The target is a zinc-dependent metalloprotease family protein from Microbacterium, and the sequence used here may be a single domain of it. The binding site is a cleft with an exposed strand edge, bordered by a hydrophobic patch and a cluster of histidines. The binder is a 73-residue minibinder.

Target sequence: MPELTINRILVGAERFTAADRQNTADAIGVMRQIFLGIGLHLRIELFRMSVAEAGRFVHITGFADVVALTHRVQAGPVGTIDMFVVRTMSGTGVGWSPIGGPCDKSTKGATGVAVSLIGANAAFRGNTFAHEVGHYLGLSHASCSDPALTTNFIRGGGCSSEANVGISPAQASAMLAHCSIRP

Starting binder: HRREVRRILRSRRGSFIARVELQLDGDIVQSATVAVRDVATGRTFEYGSDMPLSLDAALRNIQAFVNEVEELA

Predicted structure:
């Protein structure tokens, strides 16, 4: 069965309240359900960065901070995805990811995804997590105007919704072909 | 009112060139695709962003991002 290992990294772990940790776990549970829809199983490895280790990255102020963070920090072996969980990003930012992220973890500014805990509920946050991992596995945004994709999991910010859980056959094929997927 | 805006940005020293595609609703960028090319090697890195910003703020943010890619190079 195809498997993906995600290294979940709490950025500034001392700042995560009990609710923040529960929200992270619940979002991961929703992401598992979304990817189970295409037969993709997740293995989640748990990592932390202290506030001291995270420094300025405790609060992401823009894409440059994400690039610097993903360049500087690696978790787990090659072929696994680093998912940096931050409590906040500037504005209403929810996530950032390379499209088609590398497996060798040596590529400048492309070695992980960043997700925030912004959102009203676990379904929204879990969509965000799955959405950014979908980018890393090679997907661009699904168009908001495509009637075949009205509940697609990777619809852009203008049409995001907790109901967005669908993955098309073409998207599934592209994701499962990514070098991070273990057969 | 949804529309697409495309731009080309260069890093501070010109070592990287970014092709940017922005999806707007009215005056707000809702999402972006950024393709960064390393001029010396030809390697390309693509990124998806889901951070709603005004058009000017989005372009400033992406410019800072491209400059940071160069600084880390």
């Amino acid at each position: 069965m195809p498997e993906l290992t995600i290294n979940r990294i709490l950025v500034g772990a001392e700042r995560f309240t009990a609710a923040d940790r529960q929200n992270t776990a619940d979002a991961i549970g929703v992401m598992r359900q979304i990817f189970l829809g295409i037969g993709l199983h997740l293995r989640i490895e748990l990592f932390r960065m202290s506030v001291a280790e995270a420094g300025r990255f405790v609060h992401i102020t823009g894409f440059a901070d994400v690039v610097a963070l993903t360049h500087r920090v690696q978790a787990g072996p090659v072929g696994t995805i680093d998912m940096f969980v931050v409590r906040t990003m500037s504005g209403t930012g929810v996530g950032w990811s390379p499209i088609g992220g590398p497996c060798d973890k040596s590529t400048k500014g492309a070695t992980g995804v960043a997700v925030s805990l912004i959102g009203a509920n676990a379904a929204f946050r879990g969509n965000t997590f799955a959405h950014e991992v979908g980018h890393y596995l090679g997907l661009s945004h699904a168009s908001c105007s495509d009637p075949a994709l009205t509940t697609n999991f990777i619809r852009g910010g203008g049409c995001s919704s907790e109901a967005n859980v669908g993955i098309s056959p073409a998207q599934a094929s592209a994701m499962l072909a990514h070098c991070s997927i273990r057969p | 009112h949804r529309r697409e805006v495309r731009r080309i940005l260069r890093s501070r020293r010109g070592s990287f060139i970014a092709r940017v595609e922005l999806q707007l609703d009215g005056d707000i960028v809702q999402s972006a695709t950024v393709a960064v090319r390393d001029v010396a090697t030809g390697r390309t890195f693509e990124y998806g962003s889901d951070m709603p910003l005004s058009l000017d703020a989005a372009l400033r943010n992406i410019q800072a991002f491209v400059n940071e890619v160069e600084e880390l190079a």

All structures and outcomes here come from computation, and none has been measured in an experiment.

At the start, the binder's fourth strand pairs with the target's edge: binder E46, G48 and D50 make backbone hydrogen bonds to target I99, S97, and V94 and G95, respectively. The binder's helix lies against target F63, A64, V67, H71 and W96, while binder Q30 meets the target loop at G157 and G158.

The first round tries F45→R + Y47→F, and this variant has higher predicted affinity than the starting design. Binder F45 rested on target T107, whereas the arginine only grazes target K108 and A110. At binder position 47, the ring stays on target W96 and P98 but trades its contact and hydrogen bond with target G109 for contact with A110. The ring therefore seems to matter more than the hydroxyl, although the gain cannot be assigned to either edit. Both are carried forward in the running best.

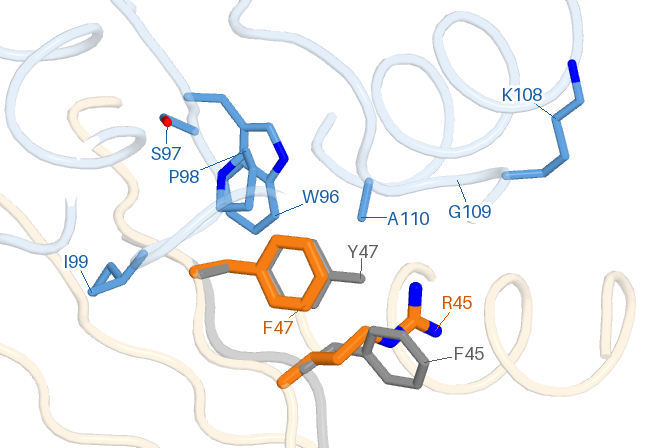
Y47→F and F45→R near target W96, P98, K108, G109 and A110, with old side chains in gray, new ones in orange and target residues in blue. Throughout, dashed lines are the polar contacts of just the one model drawn; the text goes by what most predictions agree on, which may be fewer bonds.

If the binder undergoes M51→I + L72→V, its complex is predicted to form less readily than the running best's. Binder I51 keeps target F63 and G93 but misses M89, which methionine reached. Binder V72 keeps target H71 and loses V67. New hydrogen bonds join binder V72 and R45 to target K108, but binder D50 loses its backbone bond to target V94. Shorter, branched side chains may cover these surfaces less well, and the pair is dropped.

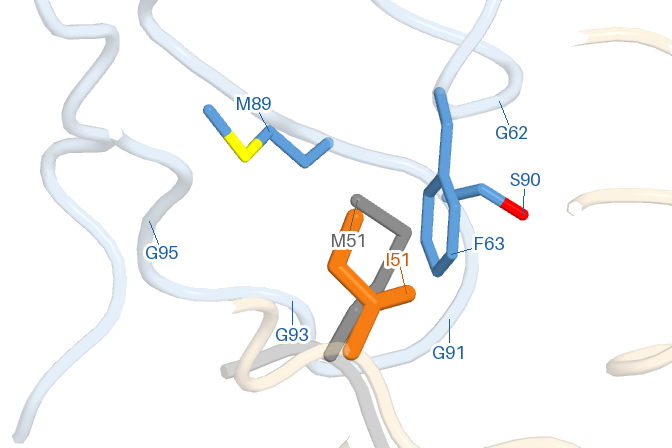
M51→I beside target F63, M89 and G93.

For the S49→D + L53→M variant, we'd expect binding to be much weaker than the running best's. Binder S49 lay against target F63, while binder L53 had no consistent partner. The variant cannot be placed reliably on the target, so its contacts are unknown. A carboxylate beside an aromatic ring, and next to the binder's already acidic D50, is a plausible cause, but the edits are not separated.

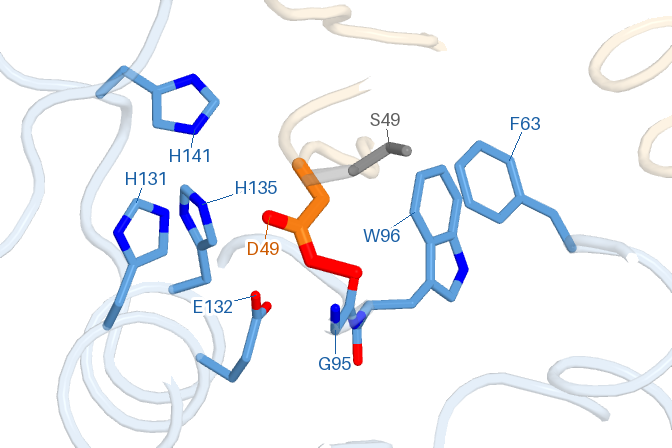
S49→D among target F63, W96, H131 and E132.

Next, F65→Y gives far lower predicted affinity than the running best. Binder F65 sits among target F63, V67 and W96, and the tyrosine version yields no trustworthy model of the complex. The only addition is a hydroxyl, which suggests that this hydrophobic pocket lacks the room or the hydrogen-bond partner to accept one.

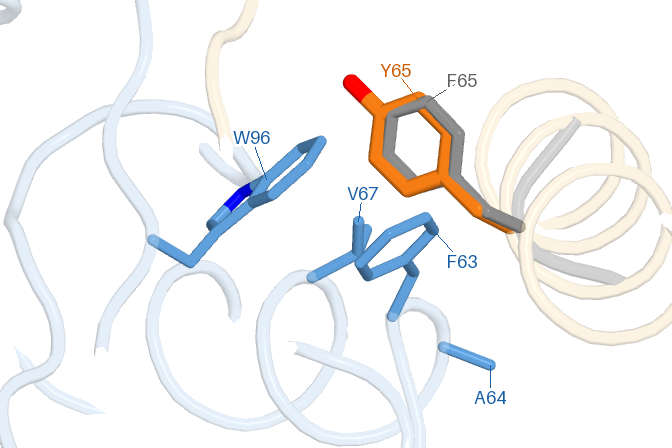
F65→Y with target F63, A64, V67 and W96.

With Q30→V, the modelled complex forms less readily. Binder Q30 lies along target G157 and G158, and with valine the binder's placement becomes uncertain. Glycines leave their backbone exposed, and a long polar side chain probably suits that surface better than a short hydrophobic one.

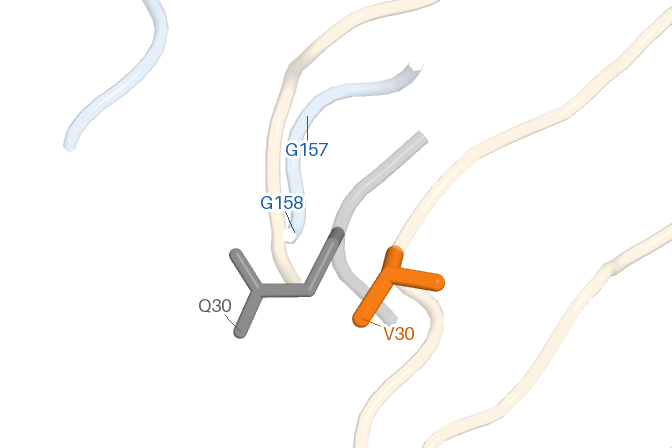
Q30→V next to target G157 and G158.

We'd expect D50→I + F65→Y to bind much more weakly than the running best, and no dependable structure emerges. Besides pairing with the target strand, binder D50 hydrogen-bonds to target H131 and H141, despite the like charge of target E132 nearby. Isoleucine cannot make those side-chain bonds. However, F65→Y is already very damaging alone, so this round does not establish what the aspartate is worth.

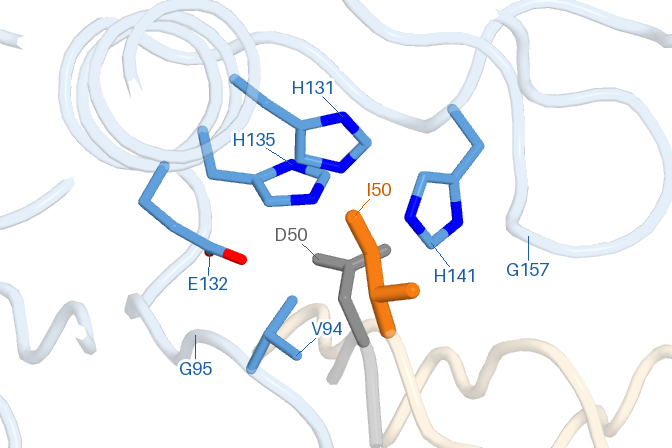
D50→I amid target V94, G95, H131, E132 and H141.

Variant F47→K falls far below the running best in computed affinity. Binder F47 covers target W96, P98 and A110, while the lysine variant has no well-defined binding position. Tyrosine and phenylalanine both settle here, so the likely requirement is a flat ring against the tryptophan and proline, which a flexible, charged chain cannot supply.

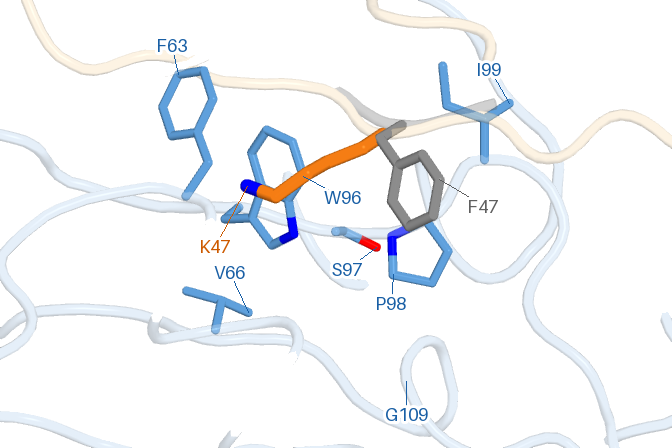
F47→K, laid onto the earlier design's pose, near target W96, P98 and G109.

If the binder takes N61→H, the complex is expected to form less readily. Binder N61 both touches target F63 and hydrogen-bonds to its backbone. Histidine keeps the contact but loses the bond, suggesting that the small amide has a geometry the ring cannot reproduce.

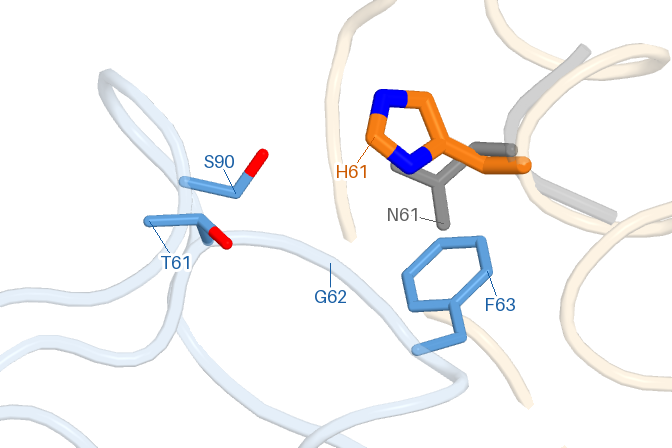
N61→H by target T61, G62 and F63.

For Q30→V + G48→N, predicted binding is much weaker than the running best's, and the model gives no reliable arrangement. Binder Q30 contacted the target's glycine loop, and binder G48 paired with the backbone of target S97. Since Q30→V alone costs less, the asparagine probably adds damage of its own, perhaps by crowding the paired strands.

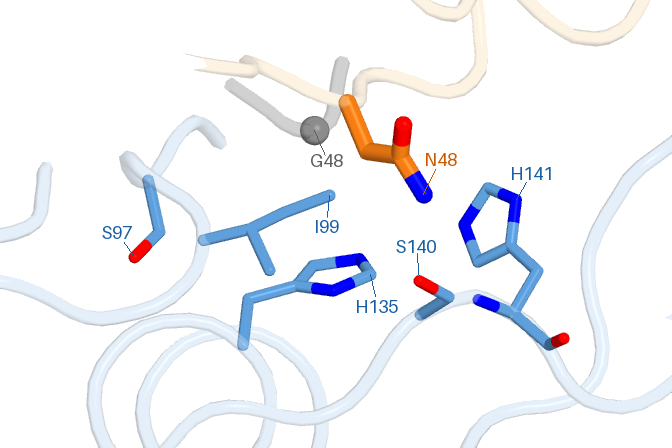
G48→N near target S97, H135 and H141.

G48→W likewise leaves predicted affinity far below the running best's, with no convincing bound structure. Any residue but proline could in principle make the same backbone bond to target S97, so the difficulty is probably space. Together with the asparagine result, this suggests that the binder strand needs glycine here to lie close in the cleft.

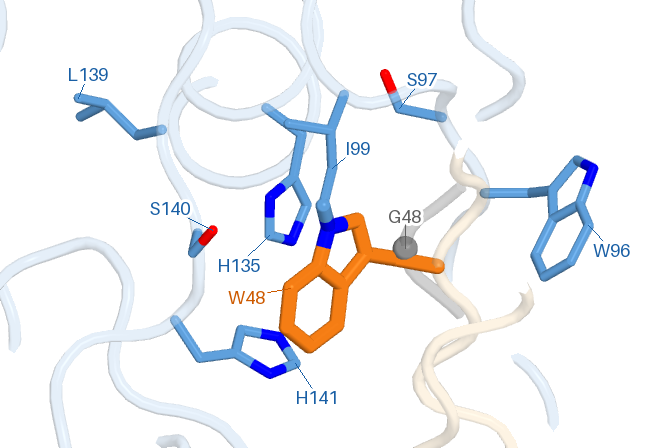
G48→W among target S97, I99, H135 and H141.

After F65→T, the complex is predicted to form much less readily, and its geometry is unresolved. Threonine is too small to bridge target F63, V67 and W96 as the binder's phenylalanine does, and it brings a hydroxyl. Taken with the tyrosine result, this points to a pocket that needs both bulk and a fully nonpolar occupant.

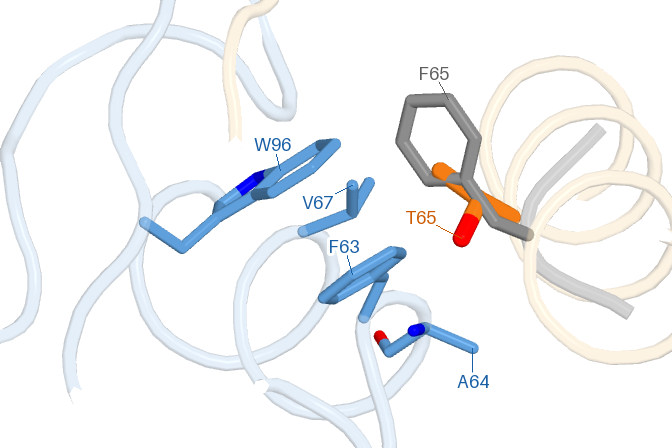
F65→T facing target F63, A64, V67 and W96.

For the I62→N variant, we'd expect far weaker binding than the running best's. Binder I62 leans on target F63, whereas the asparagine variant cannot be positioned with any certainty. A polar amide may spoil that hydrophobic contact, or it may loosen the helix against the binder's own sheet.

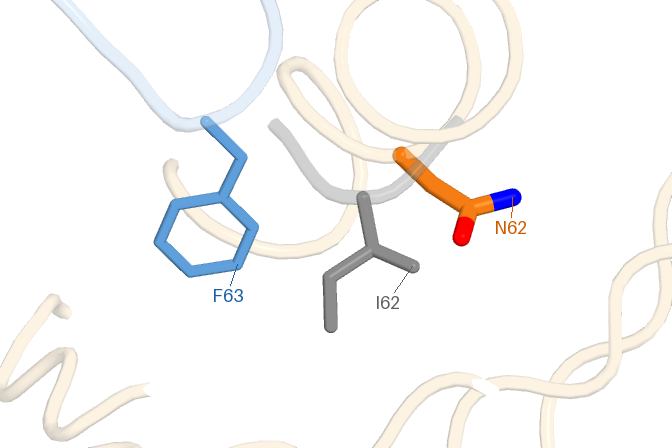
I62→N, laid onto the earlier design's pose, beside target F63.

Variant D27→P has far higher predicted affinity than the running best. This binder loop position makes no lasting contact with the target as either residue, and the only new contact is between binder D50 and target G95. That hardly explains so large a gain, though proline may stiffen the loop. The edit joins F45→R + Y47→F in the running best.

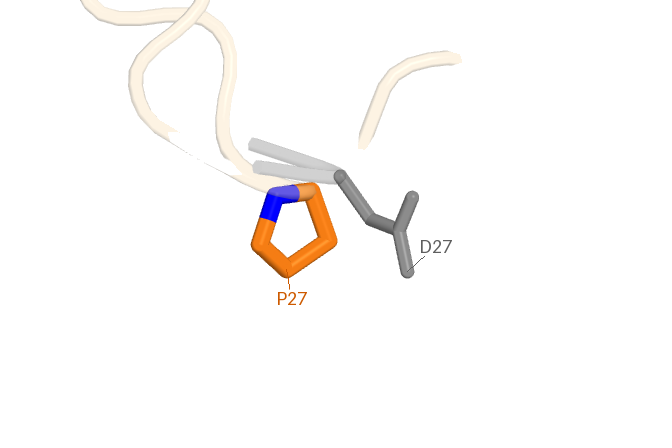
D27→P, with no target residue near enough to be drawn.

If this updated binder undergoes A32→T, its complex is predicted to form much less readily. Both side chains merely brush target H141. Elsewhere, binder M51 gains contact with target M89, S90 and G93, while binder D50 loses its packing against target G95. The larger residue may nudge the binder's sheet, but the contacts do not account for the size of the loss.

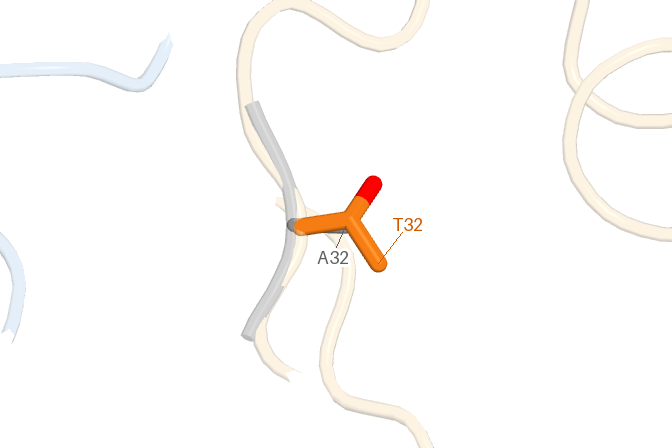
A32→T, with no target residue close enough to appear.

With M51→A, we'd expect binding to be much weaker than the running best's. Binder M51 rests on target F63, and the alanine version has no dependable placement. Alanine probably falls short of the ring. Isoleucine still reached it in the earlier paired edit, which fits a need for a sizeable hydrophobic side chain here.

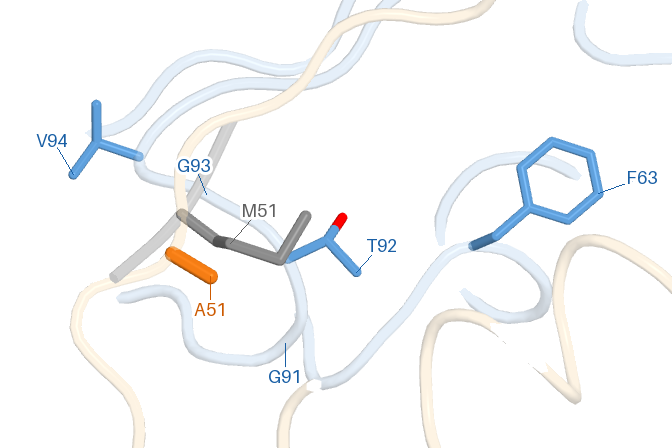
M51→A near target F63, G91 and G93.

Variant S49→M shows far higher predicted affinity than the running best. Binder S49 touched only target F63, whereas methionine reaches both F63 and W96. A long, flexible, nonpolar chain plausibly fills space by these rings that serine left open, which also fits the poor showing of the variant with aspartate here. The edit is kept.

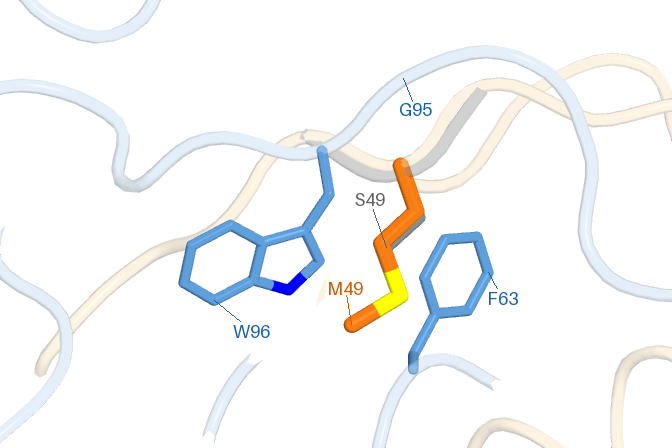
S49→M with target F63, G95 and W96.

The best design overall carries D27→P + F45→R + Y47→F + S49→M. It is predicted to bind far better than the starting design, and its interface is modelled with confidence.

Final binder: HRREVRRILRSRRGSFIARVELQLDGPIVQSATVAVRDVATGRTREFGMDMPLSLDAALRNIQAFVNEVEELA

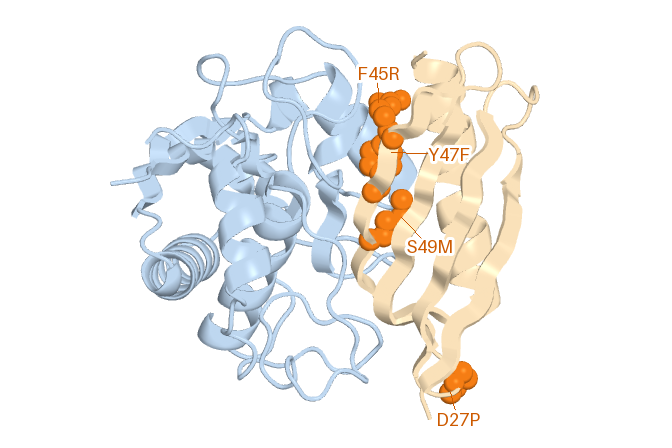
The whole final complex, with the target in pale blue, the binder in pale orange and the side chains that differ from the start as orange spheres.

The predictions favor a binder that pairs a strand with target V94, G95, S97 and I99 and covers the neighbouring F63 and W96 with nonpolar side chains. On the binder, that means glycine at 48, an aromatic ring at 47, methionine at 49 and 51, isoleucine at 62 and phenylalanine at 65. They also favor binder N61 for its bond to the backbone of target F63, and binder Q30 along the target's glycine loop. Binder D50 bonds to target H131 and H141 and is reasonable to retain, although it is never tested alone. Proline at binder 27 and alanine at 32 are preferred for reasons the contacts leave unclear.

The predictions argue against added bulk at binder 32 or 48, against trimming 51 or 65, and against charged or polar groups facing the target's aromatic patch, even a single hydroxyl on binder F65.